User: The target is the molybdopterin synthase sulfur carrier subunit from Acidobacteriota.

Target sequence: MKVNVLFFGATADLVGSRAFETSLPETSVAADVISLLRAKYPNLRDRKLLVAVNEQYVGENTRLSNGDQLAVFTPVSGG

Starting nanobody, numbered sequentially along the chain: QVQLQESGGGLVQAGGSLRLSCAASGHTDVLYYMGWFRQAPGKEREFVGAIRLSSGSTSYADSVKDRFTISRDNAKNTVYLEMNNLKPEDTAVYYCAASVLPSIALRRPSDADYWGQGTQVTVSS

A model of the two together, with the target as the first chain:
């Protein structure tokens, strides 16, 4: 399945982009996206990340669907 | 970011045993699974077995179940494949693989995010 990851605030600065489209296995959950991002972007490894799916904050075990929009934040804006 | 290095391959007679090692280096804290695939000449890379690093839970392909054992040494970021009762059909290049998605077991080559260079295992009849 495909999902769109959107980065906001400090997260966008750490990544160097505002968006990232990726393909994931059909059984993927929100935690999988967080783990993928930490593996891809070393500057995110030690940061607390919050995820909203389709504009609602979700728990890490929330199942994803094809075409989902994931917004990724840090709880503390900063740089 | 993560490098995987296999060692321990070689030539062994049928019925023999061999132990492979895979050392992970770099940002290894992103890894959730490590495992082994193999590729015989002219064949596709196939799953051998994998271990979930958080729990130590293992899984194996049916063709190697009860003969091969995966273990780990987290202090050394190393995973082992102990191969017993080897058969000529086990001859292949063995690849270490690692993956980063916690809910997705490492089973298919497409599940792997990192690969080692491979080590040759040859089982003579």
């Amino acid at each position: 399945m495909k999902v769109n990851v959107l980065f906001f605030g400090a997260t966008a600065d750490l990544v160097g982009s505002r968006a990232f489209e990726t393909s994931l296995p059909e059984t993927s959950v929100a935690a999988d996206v967080i783990s993928l991002l930490r593996a891809k972007y070393p500057n995110l490894r030690d940061r607390k990340l919050l995820v909203a799916v389709n504009e609602q904050y979700v728990g890490e075990n929330t199942r994803l669907s094809n075409g989902d929009q994931l917004a990724v934040f840090t709880p503390v804006s900063g740089g | 970011q993560v490098q995987l290095q296999e060692s321990g391959g070689g030539l062994v007679q049928a019925g023999g045993s061999l132990r492979l090692s895979c050392a992970a280096s770099g940002h290894t804290d992103v890894l959730y699974y490590m495992g082994w695939f193999r590729q015989a000449p002219g064949k596709e890379r196939e799953f051998v077995g994998a271990i979930r690093l958080s729990s130590g839970s293992t899984s194996y392909a049916d063709s190697v179940k009860d003969r091969f054992t995966i273990s780990r040494d987290n202090a050394k970021n190393t995973v082992y494949l102990e191969m017993n009762n080897l058969k000529p059909e086990d001859t292949a290049v063995y690849y270490c693989a690692a993956s980063v998605l916690p809910s997705i077991a490492l089973r298919r080559p497409s599940d792997a995010d990192y690969w080692g260079q491979g080590t040759q295992v040859t089982v003579s009849s």

Expert: Every structure and binding effect discussed here is inferred by computation, not observed in an experiment.

User: Does D29->W in the binder's CDR1 bring about stronger predicted binding than the starting design's?

Expert: No, predicted binding weakens sharply, so the start remains the incumbent. D29 forms a salt bridge with target R45, whereas the tryptophan variant cannot be placed reliably on the target. Losing the charge pair may be more than this interface can absorb.

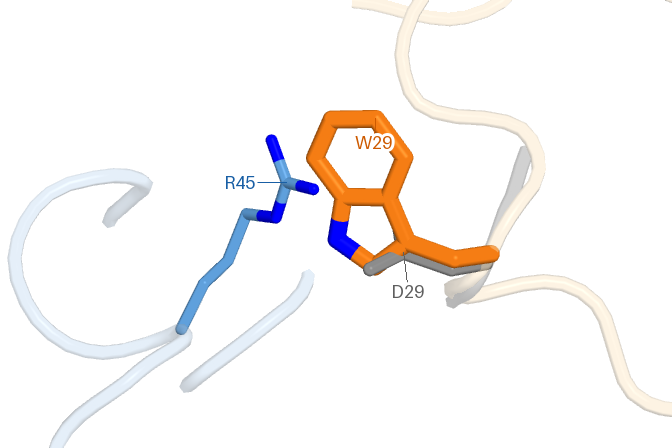
D29->W overlaid on the earlier pose near target R45, with the old side chain gray, the new one orange and the target's residues blue. Dashes in these pictures mark polar contacts in a single prediction; the description keeps to bonds found in a majority of the models.

User: Suppose someone swaps in L101->Y in CDR3. Is that an upgrade?

Expert: No, a large predicted downgrade. L101 rests against target P25 and D32, and with tyrosine no convincing binding mode emerges. The longer, rigid side chain may not fit there.

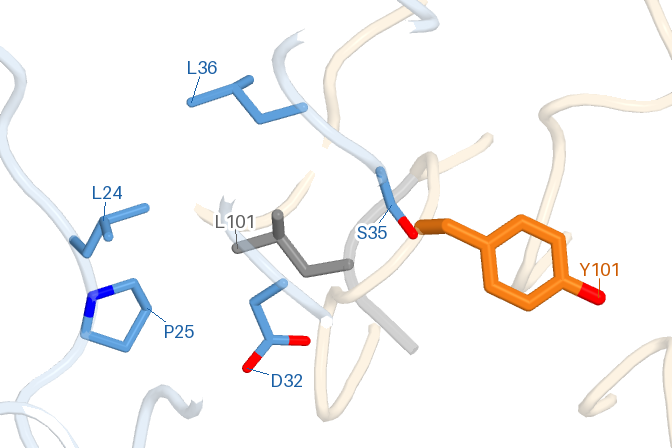
L101->Y overlaid on the earlier pose, near target L24, P25, D32, S35 and L36.

User: Is the variant with V100->M and I104->F, both in CDR3, predicted to bind less well than the incumbent?

Expert: Yes, much weaker binding is predicted. V100 sits against target L36 and A39, and I104 against target P25 and T27. The replacements stay hydrophobic but are larger, and the complex becomes uncertain. Crowding is plausible, though neither mutation can be blamed individually.

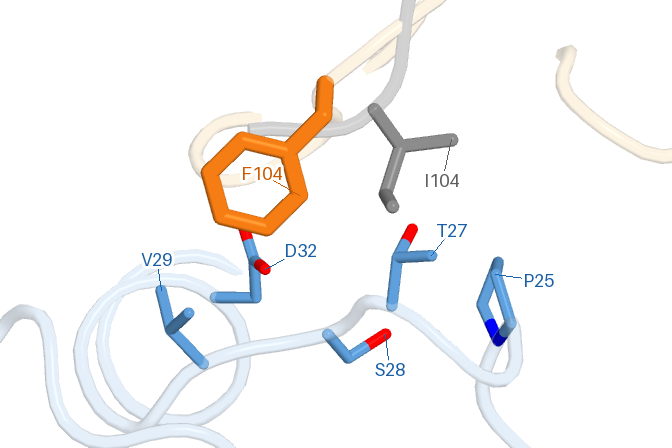
I104->F overlaid on the earlier pose, near target P25, T27, S28, V29 and D32.

User: Is modelled binding impaired by S103->T in CDR3?

Expert: Yes, severely, according to the prediction. S103 hydrogen-bonds to target D32 through both backbone and side chain. Threonine keeps a hydroxyl, yet the variant finds no dependable pose, suggesting that the added methyl disturbs this geometry.

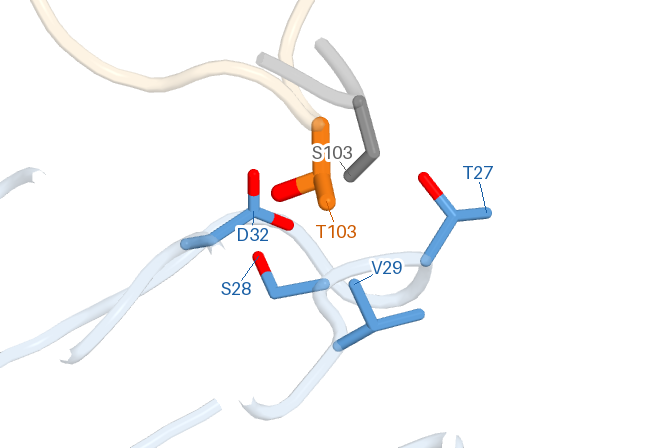
S103->T overlaid on the earlier pose, near target T27, S28, V29 and D32.

User: Would P102->L in CDR3 make computed binding weaker or stronger?

Expert: Weaker, the prediction says. P102 nestles against target A31, D32 and S35, while the leucine variant has no trustworthy placement. Leucine may suit this partly polar helix surface poorly.

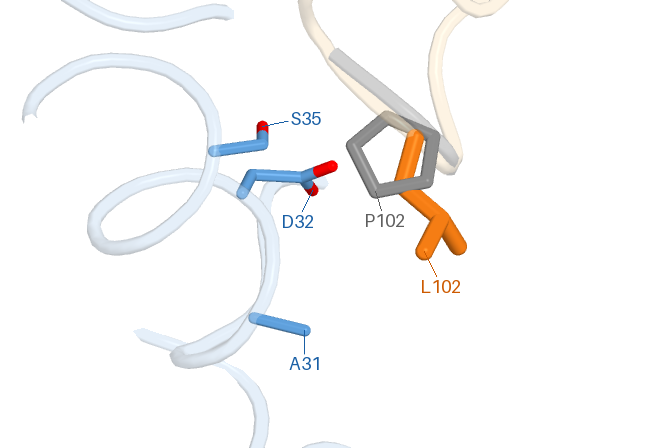
P102->L with target A31, D32 and S35.

User: Does L101->I bring about stronger predicted binding than the incumbent's?

Expert: No, computed binding weakens greatly. Leucine's packing against target P25 and D32 gives way to an unresolved pose. Since both its isomer and tyrosine fare badly, shape seems to matter here beyond hydrophobicity.

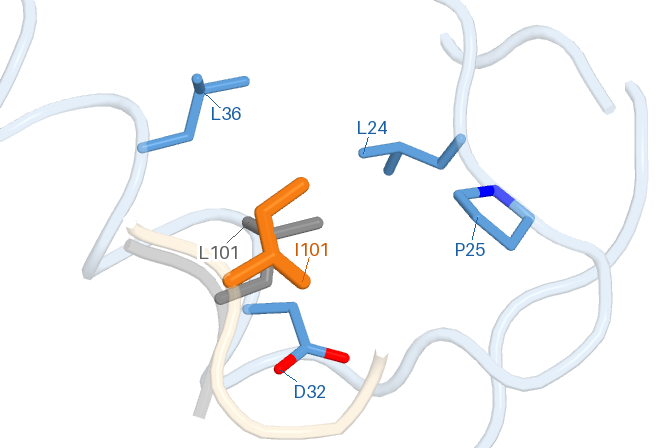
L101->I with target L24, P25, D32 and L36.

User: Suppose L101->F and S103->G go in together. Is that an upgrade?

Expert: No, a steep predicted downgrade, and the start is still the incumbent. No reliable arrangement replaces L101's packing or S103's hydrogen bonds around target D32. Phenylalanine adds bulk, while glycine removes a hydroxyl and loosens the backbone. Either could be responsible.

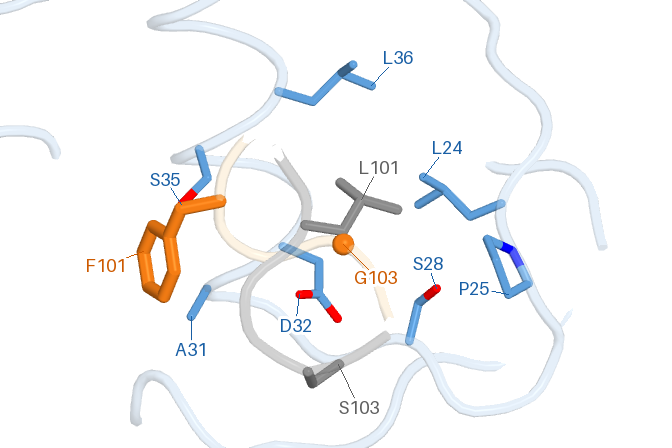
L101->F and S103->G overlaid on the earlier pose, near target residues including P25, S28, D32 and L36.

User: Would the CDR3 variant D111->Y be expected to bind less well than the incumbent?

Expert: No, better binding is predicted, and it becomes the incumbent. D111 has no lasting contact with the target, whereas Y111 lies against target P25. Aromatic rings pair well with proline, so this probably extends the patch that binder L101 and I104 already cover.

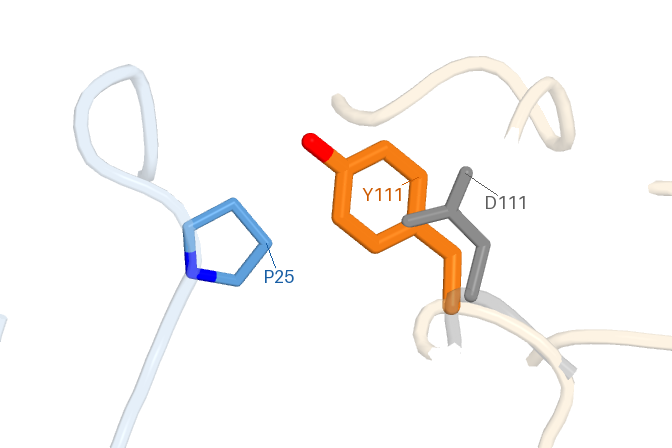
D111->Y with target P25.

User: Is modelled binding impaired by Y32->K in CDR1 together with Y111->R?

Expert: Yes, it is predicted to be impaired. Binder position 32 only grazes target S35, before and after. R111 gives up the packing against target P25, and binder D29 loses its salt bridge to target R45. The missing ring at 111 is a plausible cause, but the trial does not isolate it.

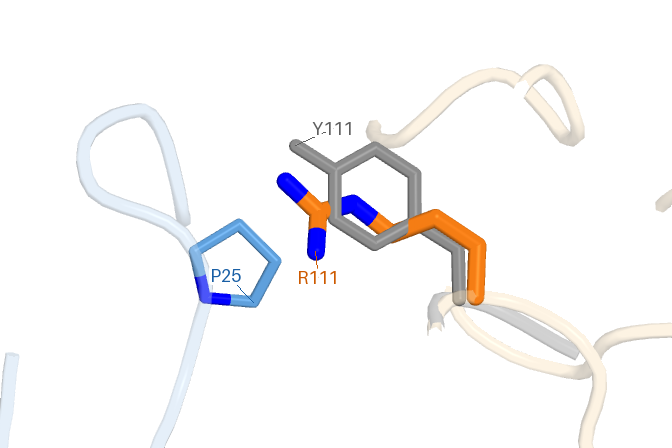
Y111->R with target P25.

User: Is Y32->R with Y111->W expected to bind more weakly than the incumbent, or more strongly?

Expert: Probably neither, as the predictions are roughly equal, so the incumbent stays. R32 skims target S35 as tyrosine does, and W111 keeps the contact with target P25. That fits the idea that an aromatic face is what counts at 111.

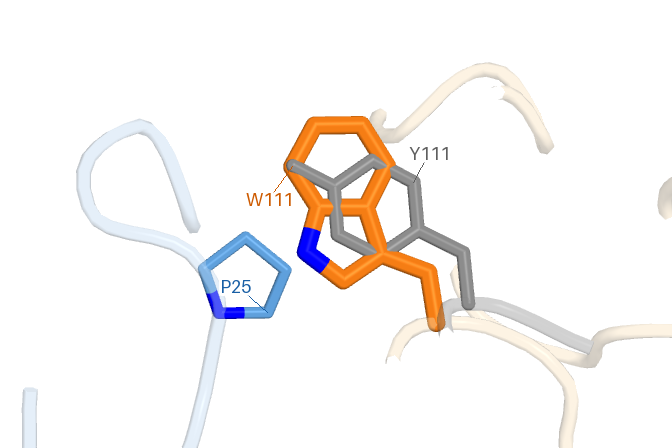
Y111->W with target P25.

User: Does S103->V bring about stronger predicted binding?

Expert: No, modelled binding weakens drastically, with no credible pose. Valine cannot make serine's side-chain hydrogen bond to target D32. Like threonine, it also branches next to the backbone, where there may be little room.

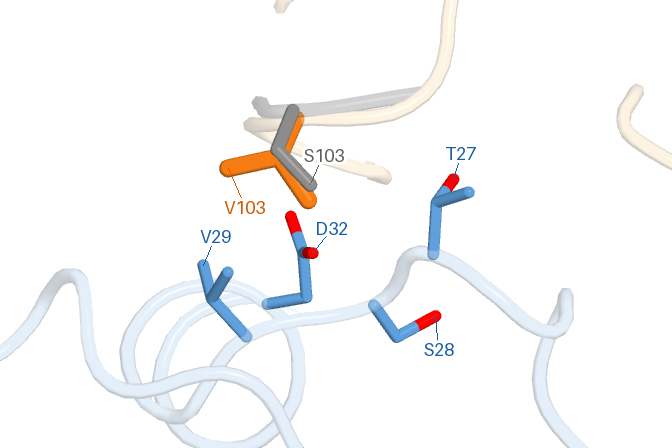
S103->V overlaid on the earlier pose, near target T27, S28, V29 and D32.

User: Suppose someone swaps in D29->W now that Y111 is present. Is that an upgrade?

Expert: Yes, a predicted upgrade, and the new incumbent. The salt bridge to target R45 is traded for packing against target R38, P42 and R45, where a proline and two arginines offer good surfaces for an indole ring. The same mutation does very badly in the starting design, and the only difference is D111->Y. Perhaps Y111 steadies the complex enough for the charge pair to become dispensable.

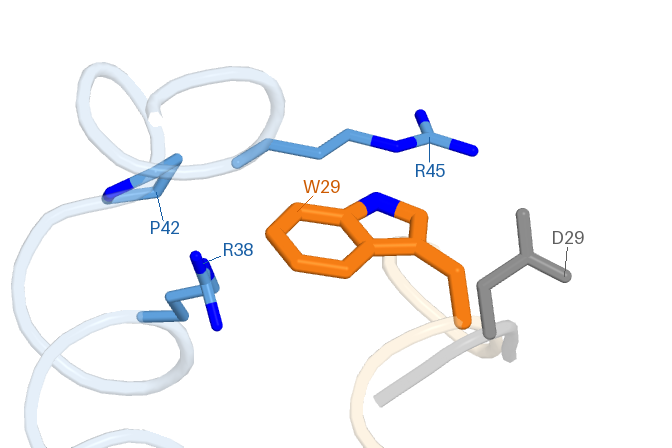
D29->W with target R38, P42 and R45.

User: Is weaker binding expected from Y32->F combined with D113->Y in CDR3?

Expert: No, better binding is predicted, and both mutations join the incumbent. F32 still only brushes target S35. Position 113 goes from no stable contact to packing against target L36 and A39, although binder L101 loses a contact with target L24. Covering that nonpolar patch with a ring is the likelier explanation, but a contribution from F32 cannot be excluded.

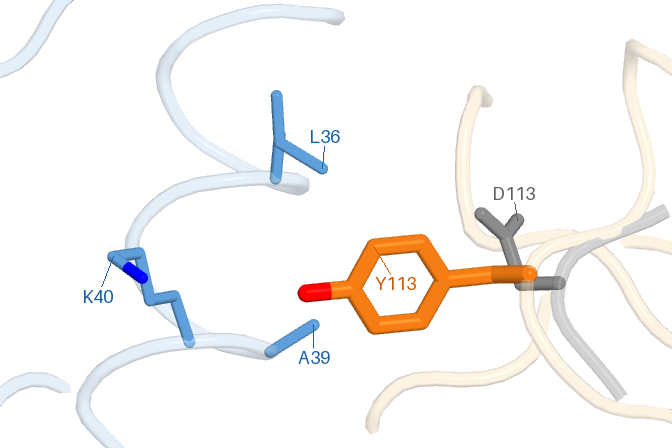
D113->Y with target L36, A39 and K40.

User: Is computed binding impaired by P102->K?

Expert: No, predicted binding is preserved, though the incumbent keeps proline. In place of packing against target A31, D32 and S35, K102 makes backbone hydrogen bonds to D32 and S35 and a salt bridge to target E60. Binder V100 also gains a backbone hydrogen bond to target S35. The polar contacts seem to compensate for the lost packing without surpassing it.

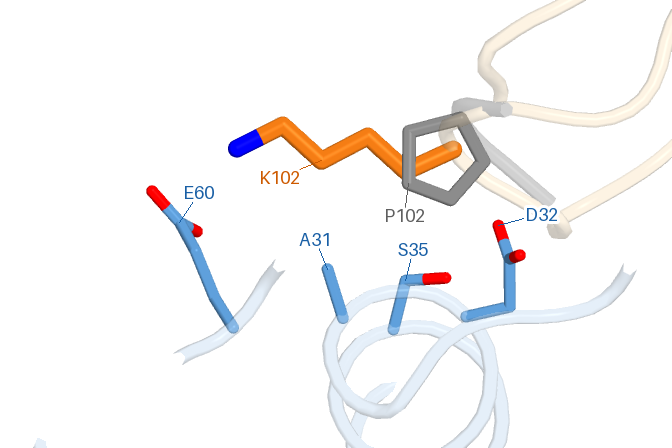
P102->K with target A31, D32, S35 and E60.

User: Would I104->V with Y111->D make predicted binding weaker or stronger?

Expert: Weaker binding is expected. The shorter V104 keeps target P25 but loses T27, and D111 hardly reaches P25, which tyrosine covers. Elsewhere, binder L101 regains target L24 and binder P102 loses target A31. Thinner packing around P25 probably explains the decline, with each mutation's share unknown.

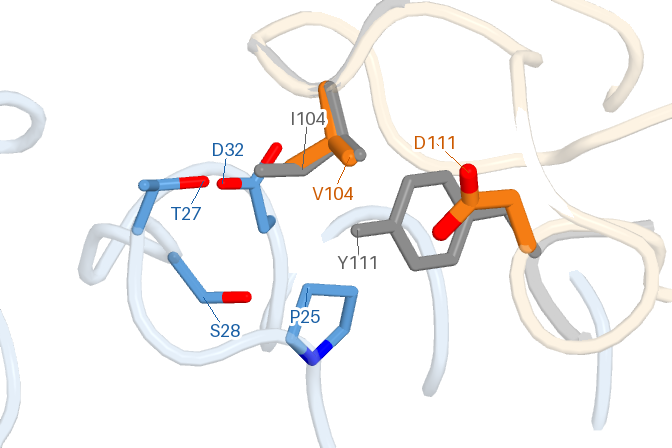
I104->V and Y111->D with target P25, T27, S28 and D32.

User: Does V30->W in CDR1 bring about stronger modelled binding than the incumbent's?

Expert: No, predicted binding falls a long way. V30 touches target A39, whereas W30 lies against target R38 and R45, and binder W29 loses its hold on target R38 and P42. The two tryptophans appear to compete for one surface. A new backbone hydrogen bond from binder V100 to target S35 does not make up for it.

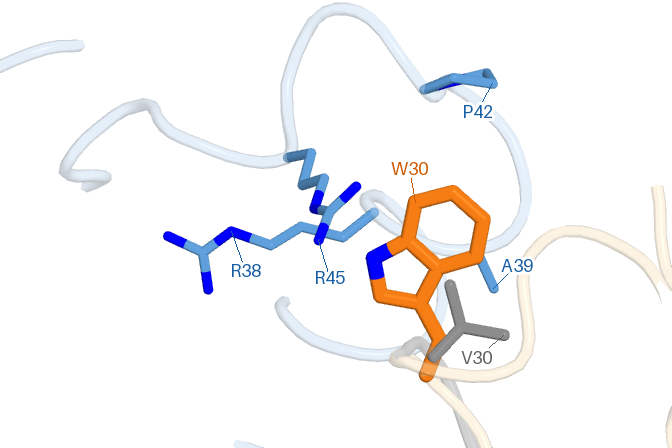
V30->W with target R38, A39, P42 and R45.

User: Suppose someone swaps in Y113->F and Y114->S in CDR3. Is that an upgrade?

Expert: No, a major predicted downgrade. The binder shifts on the target: F113 leaves target L36 and A39 and just grazes target V76, while S114 loses tyrosine's faint contact with A39. The hydroxyl at 113 or the ring at 114 may help position the loop, but the contacts do not settle which.

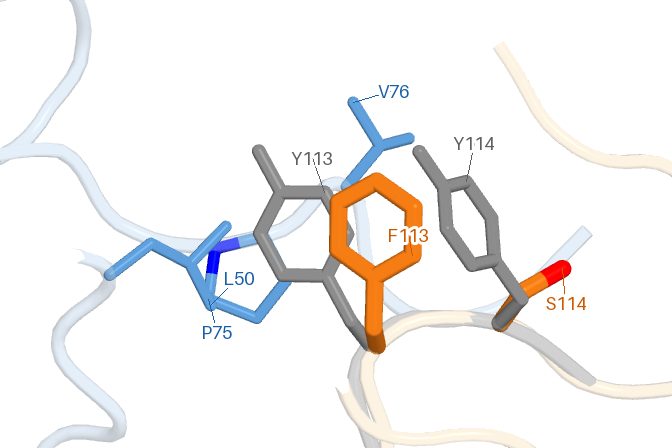
Y113->F and Y114->S, with the old binder overlaid on the new pose, near target L50, P75 and V76.

User: Would the P102->R variant be expected to bind less well than the incumbent?

Expert: No, comparable binding is predicted, and the incumbent stands. Like lysine, arginine exchanges proline's packing for backbone hydrogen bonds to target D32 and S35 and a salt bridge to target E60, while binder V100 gains its backbone bond to S35. Leucine, tried in the starting design, cannot form such a bridge, which may be why it fares worse.

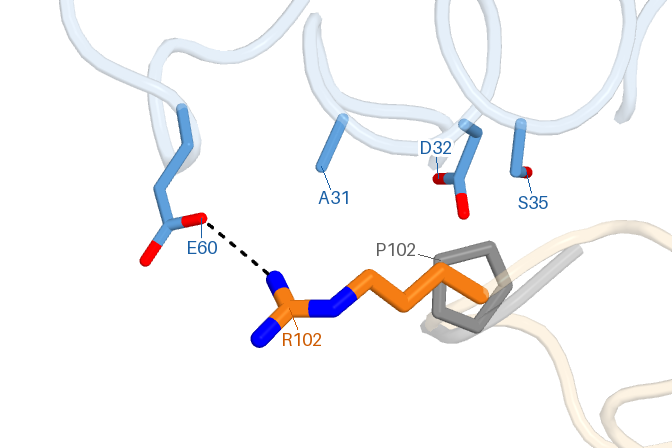
P102->R with target A31, D32, S35 and E60.

User: Which design comes out best overall?

Expert: The one carrying D29->W, Y32->F, D111->Y and D113->Y. It is predicted to bind far better than the start, with moderate confidence in the modelled interface.

Its sequence: QVQLQESGGGLVQAGGSLRLSCAASGHTWVLFYMGWFRQAPGKEREFVGAIRLSSGSTSYADSVKDRFTISRDNAKNTVYLEMNNLKPEDTAVYYCAASVLPSIALRRPSYAYYWGQGTQVTVSS

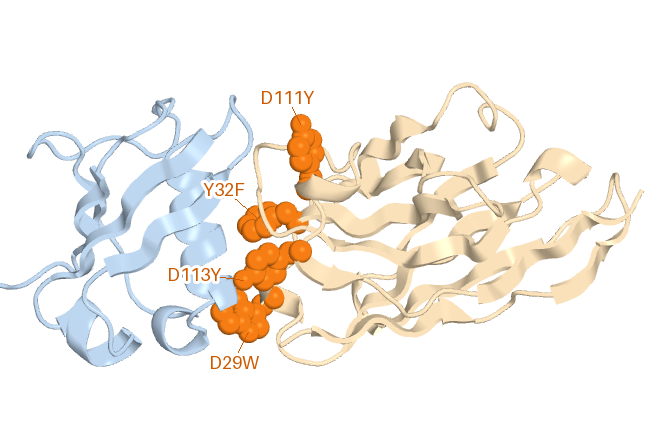
The whole final complex, with the target pale blue, the binder pale orange and the side chains that differ from the start as orange spheres.

User: What does this target want from a binder?

Expert: The predictions favor a closely fitted CDR3 core: V100 against target L36 and A39, L101 and I104 around target P25, and S103 hydrogen-bonded to target D32. Position 102 accepts proline or a long, positively charged side chain that reaches target E60.

Around that core, they favor aromatic rings in place of aspartates. That means tyrosine or probably tryptophan at 111 against target P25, tyrosine at 113 against target L36 and A39 (introduced only alongside F32), and tryptophan at 29 against target R38, P42 and R45 once Y111 is present. Binder H27 adds packing against target P42, and the small V30 against target A39, while binder position 32 hardly engages.

They disfavor reshaping L101, branched side chains at 103, leucine at 102 and a second tryptophan at 30. On the less specific evidence of paired mutations, they also disfavor enlarging 100 and 104 together, putting a charge at 111, and replacing both Y113 and Y114.